Reading a Binding Surface: A Nanobody on a Helix-Turn-Helix Protein

The surface that the binder covers is mostly helical: a patch of oily side chains, edged by polar and charged ones. It belongs to a sigma factor-like helix-turn-helix DNA-binding protein from Micromonospora violae, and the sequence shown may be one domain of it. The binder is a nanobody, a single antibody domain that makes most of its contacts through three loops, CDR1, CDR2 and CDR3. Structures and outcomes alike are computed here, not measured, so real binding may turn out differently.

Target sequence: MDQNLRVLRPDDTTELHVALLQALATLPVRDQAIVVLRHWEDQSVEAVASTLDISVSVVKMQNARALTKLRTLLGQDFVRI
Starting binder sequence: QVQLQESGGGLVQAGGSLRLSCAASGSISNAYYLGWYRQAPGKLRELVAAIVSRAFESYADSVKGRFTISRDNAKNTVYLQMNSLKAEDTAVYYCNAALSDSSGKENYWGQGTQVTVSS

Predicted structure:
């Protein structure tokens, strides 16, 4: 299984890891947190909403927007989750 | 249950620096989210910086290059180093931690520390 958005560790030095981190850094700060919590920490939409003190609607919308931008930056095959 | 206490706020001249500390009463080594927020009078609270999923650092555009979030797990403390301070950085700063423990997911907030930047 290809895990393009899999959890990354500080000691991960692959070029894919670097490109992902650079792409993430282009997003608004909250979008970055949402994507990492949803897809690296496998938190539910409700848990992310509670952690960030925002609505479930905002989490869903900003997660979808962030993934669309990441696919644009990194390619369709990269963003599979 | 974890309690968070911010310190290090105060009055500082524009261009100056401050280091905020957020001391936790228990271990934060398992925190999957550590954040600093700020709220200026009449404004919504905004995320300033976060460590997500142990080590991913994220910053608001308004503070990139000036602020650095860090953690010291041995001291159960989160820091916010704030350099090149501007008047618009004036706010109450809050730290936030999200942890998982045997009873579920827990989300904790501190009481806040005032930062005032004079021009």
């Amino acid at each position: 299984m290809d895990q393009n958005l899999r959890v990354l560790r500080p000691d991960d030095t692959t070029e894919l890891h670097v490109a992902l981190l650079q792409a993430l850094a282009t997003l608004p700060v909250r979008d970055q947190a949402i994507v990492v919590l949803r897809h690296w920490e496998d938190q539910s939409v409700e848990a992310v909403a509670s952690t960030l003190d925002i609505s479930v609607s905002v989490v869903k919308m900003q997660n979808a927007r962030a993934l669309t931008k990441l696919r644009t930056l990194l390619g369709q095959d990269f963003v599979r989750i | 249950q974890v309690q968070l206490q911010e310190s290090g706020g105060g009055l500082v001249q524009a261009g100056g620096s401050l280091r905020l500390s957020c001391a936790a009463s228990g271990s934060i080594s398992n925190a999957y989210y550590l954040g600093w927020y700020r709220q200026a009078p009449g404004k919504l609270r905004e995320l300033v910086a976060a460590i997500v999923s142990r080590a991913f650092e994220s910053y608001a555009d308004s503070v990139k290059g000036r602020f650095t979030i860090s953690r010291d797990n041995a001291k159960n403390t989160v820091y916010l180093q704030m350099n090149s301070l501007k008047a618009e950085d004036t706010a109450v700063y809050y730290c936030n931690a999200a942890l998982s423990d045997s009873s579920g997911k827990e989300n904790y907030w501190g009481q806040g520390t005032q930062v005032t930047v004079s021009s």

Residues are numbered sequentially along each chain. On the target, Leu21, Leu24, Val36 and Trp40 form the oily heart of the patch. Glu41 and Gln43 lie to one side, and Ser50, Thr51, Leu52 and Asp53 form another edge. In the starting binder, CDR2 supplies Phe56 to the oily heart and Ser53 to Glu41. CDR1 supplies Tyr32 and Tyr33, and CDR3 supplies Asn107, which hydrogen-bonds to the backbone of the target's Ser50.

Each variant is compared with the parent sequence, meaning the best design so far. A variant that improves on the parent replaces it; otherwise the parent stays. Try to guess each result from the mutations alone.

1. Variant Tyr33→Phe, Phe56→Tyr on the binder; predicted affinity increased relative to the parent sequence. Both mutations carry forward. In CDR2, Tyr56 keeps Phe56's contacts with the target's Leu21, Leu24, Val36 and Trp40, and adds contact and a hydrogen bond with Gln32. In CDR1, Phe33 keeps Thr51 and Leu52 but gives up Leu37. A plausible reason for the gain is that tyrosine offers both an aromatic ring and a polar group, though the two mutations are not separated.

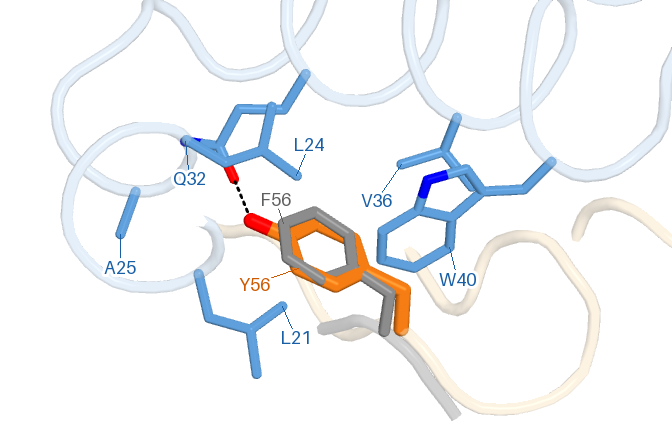
Phe56→Tyr on the binder, with the old side chain in gray, the new one in orange, and target residues including Leu21, Leu24, Gln32, Val36 and Trp40 in blue. Only one of the repeated predictions is pictured each time, with dashes for its possible hydrogen bonds; the text counts only contacts that most of the models share.

2. The Ser53→Lys, Ser58→Val variant should, by the model's prediction, bind the target far less tightly than the parent sequence, which stays. Both positions are in CDR2. Ser53 hydrogen-bonds to the target's Glu41, and Ser58 rests against Gln32. With the mutations, the model finds no placement it trusts, so the new contacts cannot be read. Lysine's charge is opposite to that of Glu41, yet that is evidently not enough to rescue the pair.

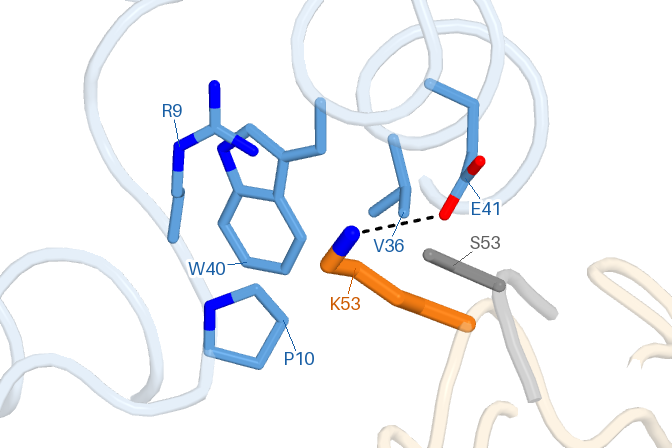
Ser53→Lys on the binder, near the target's Pro10, Val36, Trp40 and Glu41.

3. For Phe33→Val, Ser53→Asp and Ala98→Thr, the model expects binding to fall sharply, and the parent sequence stays. Phe33 in CDR1 covers the target's Thr51 and Leu52, Ser53 bonds to Glu41, and Ala98 in CDR3 lies at the fringe of Thr51. No reliable placement emerges for the variant. Aspartate would bring a second negative charge towards Glu41, and valine is smaller than phenylalanine; either could contribute, but the blame cannot be divided.

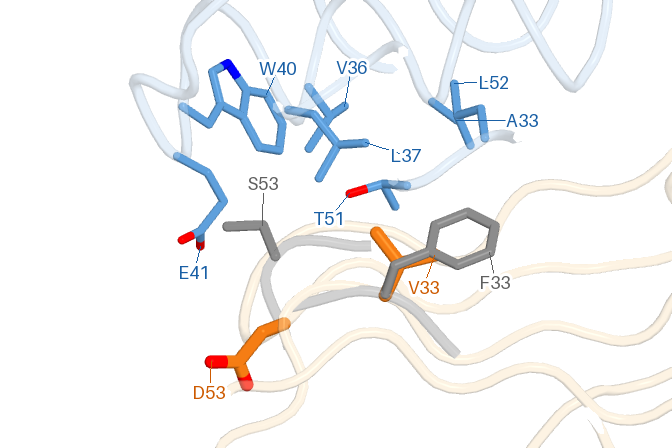
Phe33→Val and Ser53→Asp, with the variant laid onto the earlier design's pose, near the target's Leu37, Glu41, Thr51 and Leu52.

4. There is reason to expect, from the prediction, that Tyr32→Arg with Ser58→Gly makes binding to the target stronger. Both mutations carry forward. In CDR1, Arg32 keeps contact with the target's Leu37 and Gln43 but gives up Glu41 and Thr51, including Tyr32's hydrogen bond to Thr51. In CDR2, Gly58 is left with only a faint touch on Val29 and Gln32. Phe33 gains Ala33. On balance contacts are lost, so they do not explain the improvement.

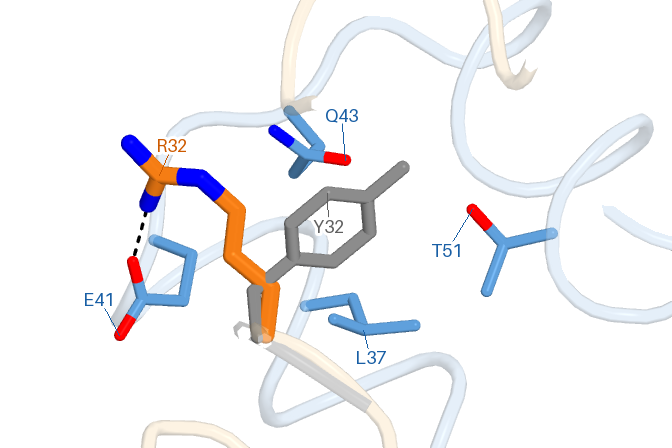
Tyr32→Arg on the binder, near the target's Leu37, Glu41, Gln43 and Thr51.

5. Variant Tyr56→Asp, Ala98→Leu, Ser103→Ile on the binder; predicted affinity strongly decreased relative to the parent sequence, which stays. Tyr56 sits in the target's oily heart and bonds to Gln32, Ala98 rests on Thr51, and Ser103 in CDR3 has no steady partner. The variant yields no trustworthy placement. A small, charged aspartate is probably a poor substitute for a large ring among leucines, although the CDR3 mutations may also do harm.

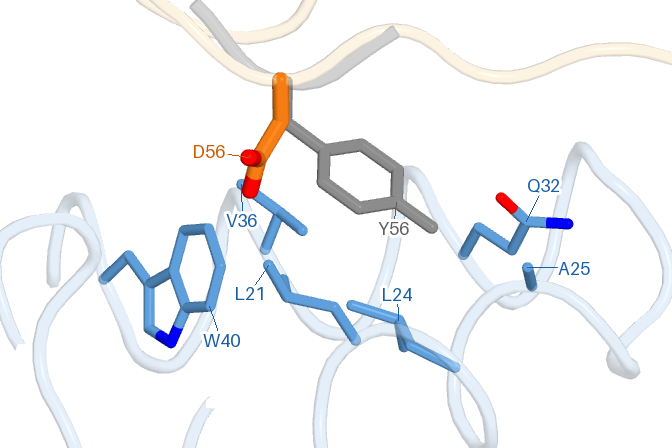
Tyr56→Asp, with the variant laid onto the earlier design's pose, near the target's Leu21, Leu24, Gln32, Val36 and Trp40.

6. The Phe33→Arg, Ser103→Tyr, Asn107→Val variant should, on the model's estimate, bind the target much less tightly than the parent sequence, which stays. Phe33 covers the target's Ala33, Thr51 and Leu52, while Asn107 hydrogen-bonds to the backbone of Ser50 and Thr51. The model cannot settle where the variant sits. Valine's side chain cannot form hydrogen bonds, so losing those of Asn107 is one likely cost; arginine in place of an oily ring may be another.

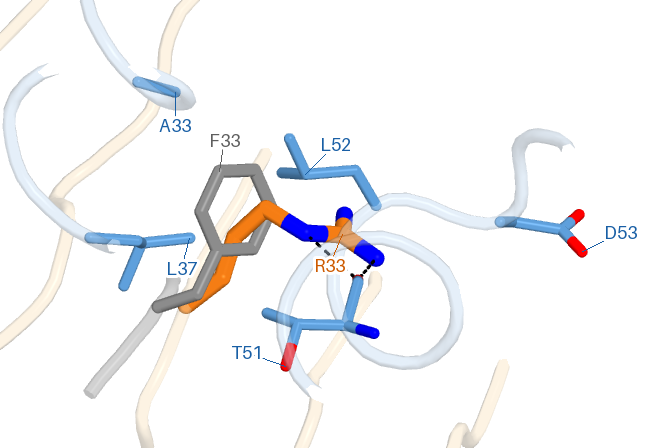
Phe33→Arg on the binder, near the target's Ala33, Leu37, Thr51 and Leu52.

7. For Ser53→Phe with Tyr59→Glu, the model expects binding to fall sharply, and the parent sequence stays. Phe53 loses the bond to the target's Glu41 and instead meets Pro10, Leu21, Leu24, Val36 and Trp40. The whole binder shifts: Phe33 trades Thr51 and Leu52 for Leu37, and framework Arg45 loses its salt bridge with Asp53. Glu59, in CDR2, only grazes Val29. Perhaps the added oily ring is drawn to the oily patch at the expense of the older contacts.

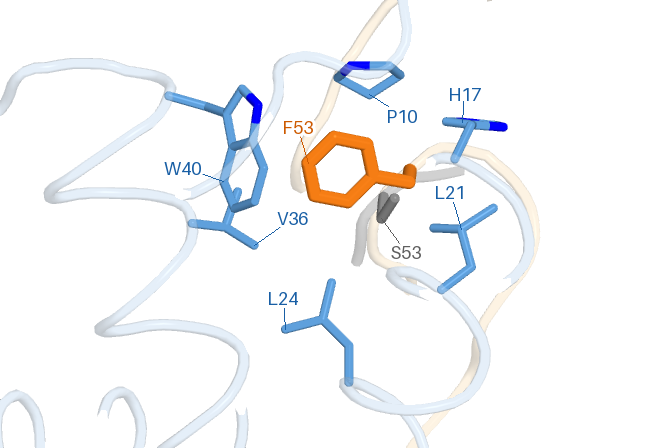
Ser53→Phe, with the old binder laid onto the new pose, near the target's Pro10, Leu21, Leu24, Val36 and Trp40.

8. There is reason to expect, from the prediction, that Phe33→Tyr with Ser53→Leu makes binding to the target weaker, and the parent sequence stays. Tyr33 keeps the target's Thr51 and Leu52 but drops Ala33. Leu53 gains Val36, Leu37 and Trp40 and still touches Glu41, but cannot hydrogen-bond to it. Arg45 again loses its salt bridge with Asp53, while framework Trp109 gains a hydrogen bond there. The extra oily contact evidently does not make up for the polar losses.

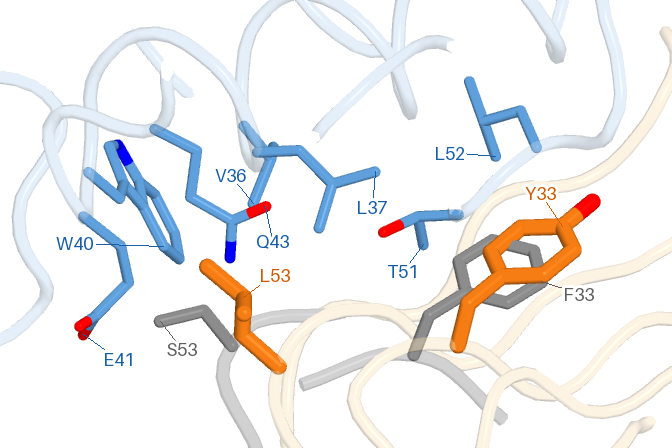
Ser53→Leu and Phe33→Tyr on the binder, near the target's Val36, Leu37, Trp40, Glu41, Thr51 and Leu52.

9. Variant Arg32→Tyr, Ala55→Pro, Tyr56→Phe on the binder; predicted affinity decreased relative to the parent sequence, which stays. Phe56 keeps every neighbor of Tyr56 but loses the hydrogen bond to the target's Gln32. Tyr32 holds Leu37 and Gln43 and regains a bond to Thr51. Pro55, in CDR2, newly touches Pro10, and Phe33 loses Ala33. The missing bond to Gln32 is a reasonable suspect, but three mutations changed together.

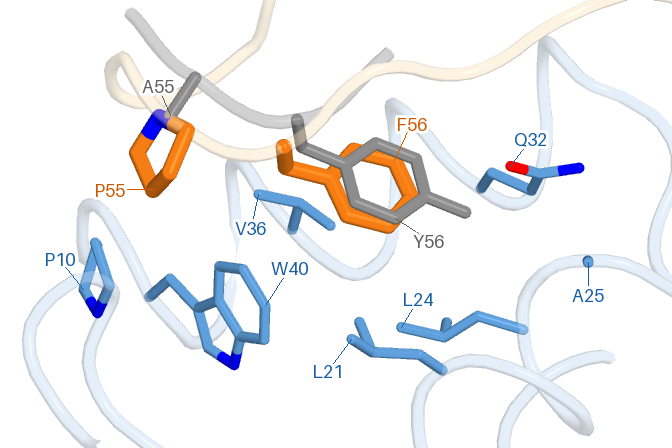
Tyr56→Phe and Ala55→Pro on the binder, near the target's Pro10, Leu21, Leu24, Gln32, Val36 and Trp40.

10. The Tyr56→Asn, Ser102→Trp variant should, as modelled, bind the target far less tightly than the parent sequence, which stays. The binder adopts a different pose. Asn56 leaves the oily heart for the target's Leu37 and a hydrogen bond to Gln43. Trp102, in CDR3, goes from no steady partner to Val29, Arg30, Ala33 and Leu52, with a hydrogen bond to the backbone of Leu52. New contacts from a large aromatic ring are no guarantee of a better whole.

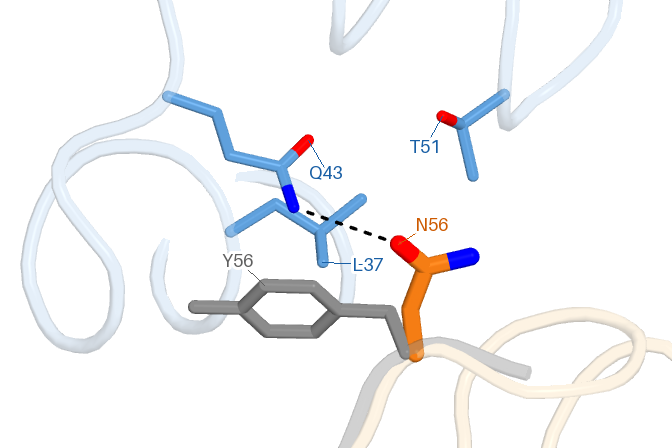
Tyr56→Asn, with the old binder laid onto the new pose, near the target's Leu37, Gln43 and Thr51.

11. For Tyr56→Ser with Gly104→Ala, the model expects binding to fall sharply, and the parent sequence stays. Ser56 only skims the target's Leu21, Gln32 and Val36, where Tyr56 had filled the patch and bonded to Gln32. In CDR3, Ala104 loses a light touch on Ser50, and Asn107 loses its bond to the backbone of Thr51. Serine is polar but small, so lost ring contact is the likeliest cost.

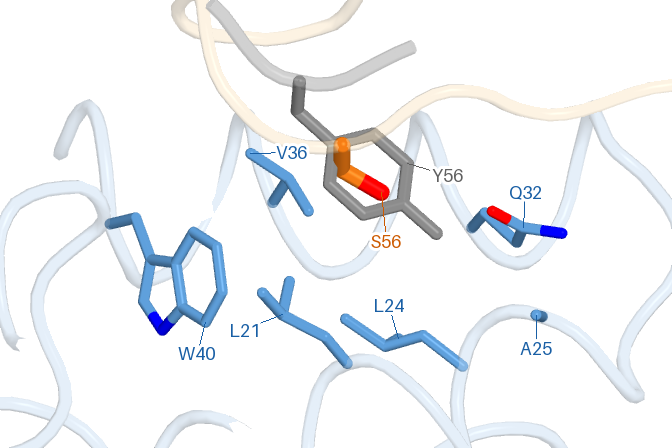
Tyr56→Ser on the binder, near the target's Leu21, Leu24, Gln32, Val36 and Trp40.

12. There is reason to expect, from the prediction, that Phe33→Tyr with Ser100→Gln and Asp101→Thr makes binding to the target neither stronger nor weaker. The parent sequence stays. Tyr33 again keeps the target's Thr51 and Leu52 and drops Ala33. In CDR3, Gln100 loses a faint touch on Gln43, and Thr101 loses the backbone hydrogen bond that Asp101 made to it. Arg32 gains Glu41. Phenylalanine and tyrosine are similar in size and both aromatic, which may be why position 33 tolerates either.

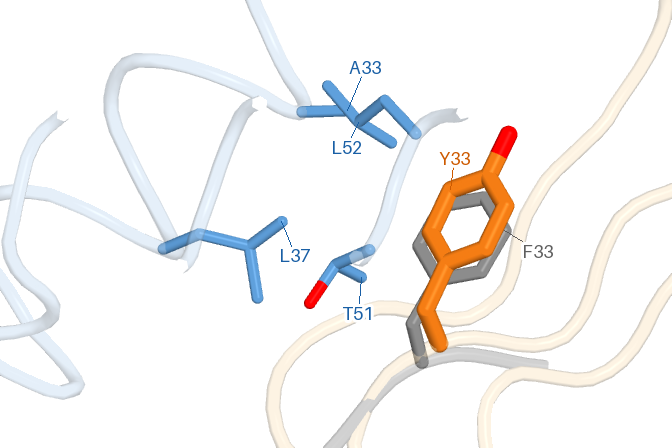
Phe33→Tyr on the binder, near the target's Ala33, Leu37, Thr51 and Leu52.

13. Variant Ser53→Pro, Tyr56→Arg on the binder; predicted affinity strongly decreased relative to the parent sequence, which stays. Pro53 still touches the target's Glu41 but loses the hydrogen bond. Arg56 gives up the oily patch and keeps only a hydrogen bond from its own backbone to Gln32. Neighboring Arg54 gains Pro10, while Val52 in CDR2 loses Leu37. A charged side chain is probably ill suited to replace an aromatic one among leucines.

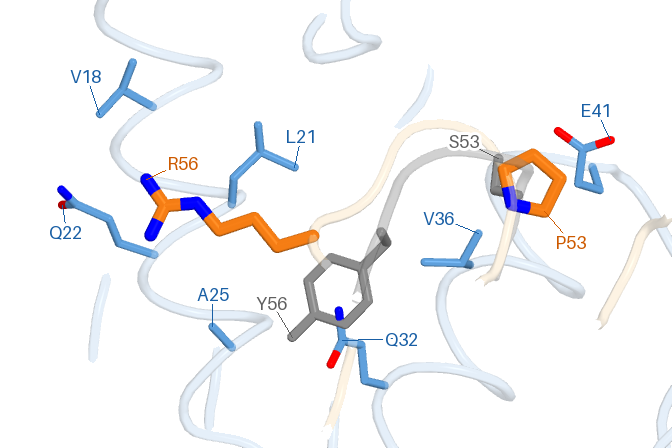
Tyr56→Arg and Ser53→Pro, with the old binder laid onto the new pose, near the target's Leu21, Gln32, Val36 and Glu41.

14. The Tyr56→Glu, Tyr59→Asp, Ser103→Gln variant should, by the model's prediction, bind the target much less tightly than the parent sequence, which stays. Tyr56 fills the target's oily heart, Tyr59 only grazes Val29 and Gln32, and Ser103 has no steady partner. No dependable placement results. Glutamate is longer than the aspartate tried earlier at position 56, but it too lacks a ring and carries a charge, a likely handicap here.

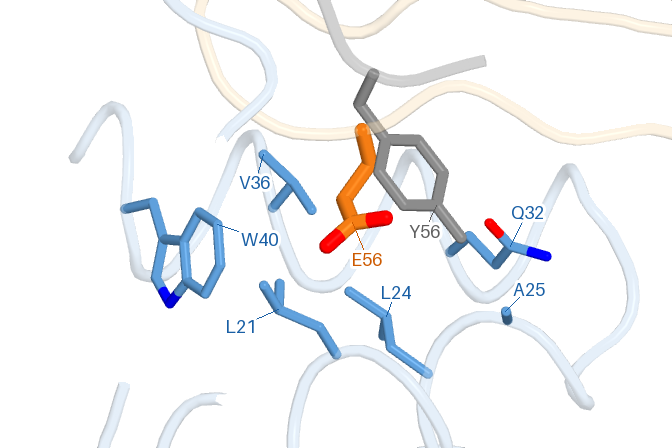
Tyr56→Glu on the binder, near the target's Leu21, Leu24, Gln32, Val36 and Trp40.

15. For Arg32→Thr, Asn96→Arg and Ser100→Pro, the model expects binding to rise. All three mutations carry forward. Thr32 swaps contact with the target's Leu37 and Gln43 for a hydrogen bond to Gln43. In CDR3, Arg96 hydrogen-bonds to the backbone of Ser50 and Thr51, where Asn96 had only a glancing touch; its longer side chain may explain the reach. Arg54 gains a salt bridge with Glu41, and Trp109 a hydrogen bond to Asp53, while Arg45 loses its salt bridge there. Pro100 has no steady partner.

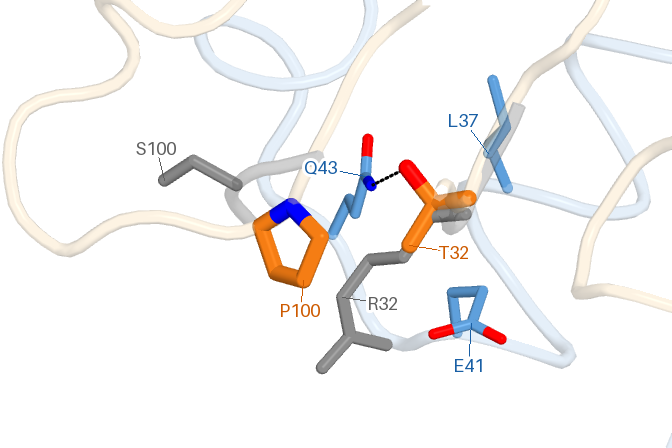
Arg32→Thr and Ser100→Pro on the binder, near the target's Leu37, Glu41 and Gln43.

16. There is reason to expect, from the prediction, that Gly58→Trp with Tyr59→Met makes binding to the target much weaker, and the parent sequence stays. Gly58 and Tyr59 both lie lightly against the target's Val29 and Gln32. The model gives the variant no placement worth reading. Tryptophan is far bulkier than glycine, so crowding is a fair guess, though the loss of Tyr59 could matter as well.

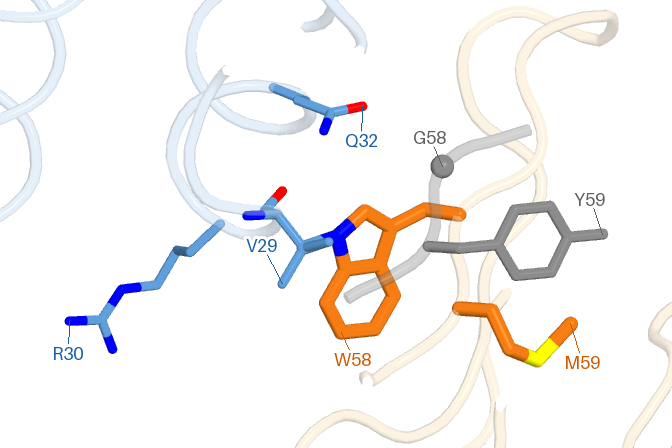
Gly58→Trp and Tyr59→Met on the binder, near the target's Val29, Arg30 and Gln32.

17. Variant Phe33→Thr, Tyr56→Trp on the binder; predicted affinity decreased relative to the parent sequence, which stays. Trp56 keeps all of Tyr56's contacts, including the hydrogen bond to the target's Gln32, and adds Ala25. Thr33 is reduced to a light touch on Leu37 and Thr51 and loses Leu52. The bonds from Thr32 to Gln43, Arg54 to Glu41 and Trp109 to Asp53 also go. The small Thr33 looks the weaker half of the pair, but nothing isolates it.

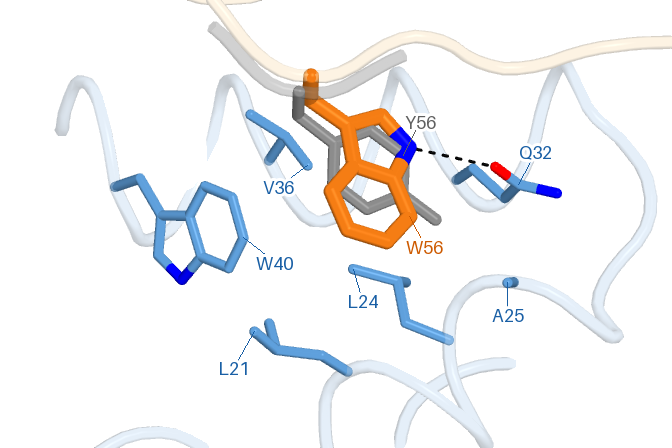
Tyr56→Trp on the binder, near the target's Leu21, Leu24, Ala25, Gln32, Val36 and Trp40.

18. The Ser53→His, Tyr56→Pro variant should, on the model's estimate, bind the target far less tightly than the parent sequence, which stays. His53 keeps both the contact and the hydrogen bond with the target's Glu41. Pro56 retains only Leu21 from the oily heart and loses the bond to Gln32. Thr32 and Trp109 lose their hydrogen bonds too. With Glu41 still engaged, the missing aromatic ring at position 56 is the likelier cause.

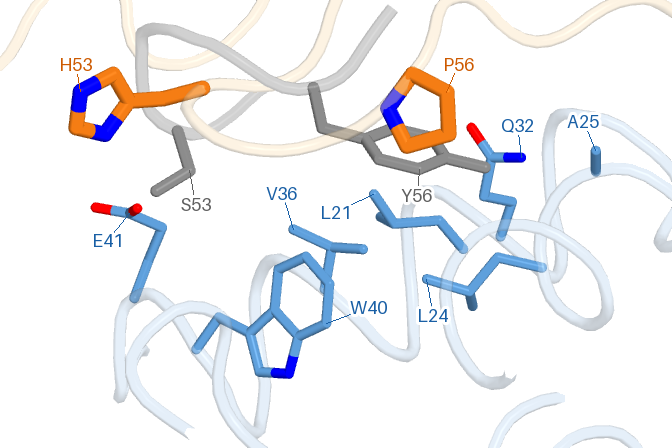
Tyr56→Pro and Ser53→His on the binder, near the target's Leu21, Leu24, Gln32, Val36, Trp40 and Glu41.

19. For Ser53→Ile, Gly58→Ala and Arg96→Asn, the model expects binding to fall sharply, and the parent sequence stays. Ile53 touches the target's Glu41 but cannot hydrogen-bond to it. Ala58 gains contact with Gln32. Asn96 loses the bonds to the backbone of Ser50 and Thr51, and the bonds from Thr32 to Gln43 and Trp109 to Asp53 vanish as well. Lost polar contacts are a likely cause, shared among the mutations in unknown proportion.

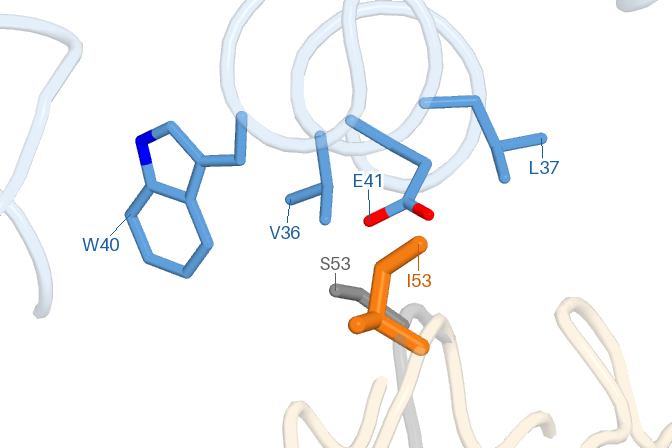
Ser53→Ile on the binder, near the target's Val36, Leu37, Trp40 and Glu41.

The best design overall is therefore the variant with Thr32, Arg96 and Pro100, built on the earlier Phe33, Tyr56 and Gly58. Its predicted affinity is far above that of the starting binder, and the model is confident of its interface.

Final binder sequence: QVQLQESGGGLVQAGGSLRLSCAASGSISNATFLGWYRQAPGKLRELVAAIVSRAYEGYADSVKGRFTISRDNAKNTVYLQMNSLKAEDTAVYYCRAALPDSSGKENYWGQGTQVTVSS

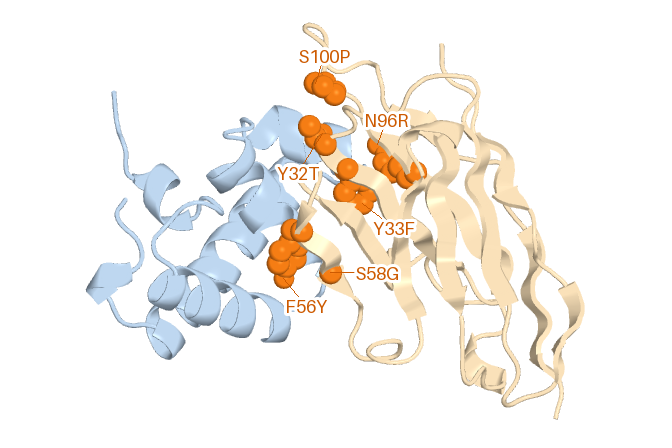
The whole final complex, with the target in pale blue, the binder in pale orange, and the side chains that differ from the start as orange spheres.

What does this target want from a binder? The predictions favor a large aromatic side chain at binder position 56, set among the target's Leu21, Leu24, Val36 and Trp40, ideally one that also hydrogen-bonds to Gln32. Tyrosine does both. Phenylalanine and tryptophan appear only in variants with plain losses, whereas small, charged or proline replacements all accompany large ones.

At position 53, they favor keeping serine, which is small and bonds to the target's Glu41. Every replacement tried there came with a loss, whether charged, oily or aromatic, though always beside another mutation. Position 33 calls for an aromatic ring against Thr51 and Leu52; phenylalanine and tyrosine both serve, while valine, arginine and threonine appear only in weaker variants.

Position 58 seems to prefer very little side chain: serine and glycine are accepted, while valine, alanine and tryptophan occur only in poor combinations. Position 32 is more forgiving, since tyrosine, arginine and threonine each feature in a parent sequence. In CDR3, polar side chains that reach the backbone of Ser50 and Thr51 look useful: Asn107 throughout, and Arg96 in the best design, though its own share of the gain is not isolated.

What to avoid, then, is charge or small size at position 56, oily bulk at position 53, and contact gained for its own sake. Several variants add new neighbors and are still predicted to bind more weakly, because the established contacts give way.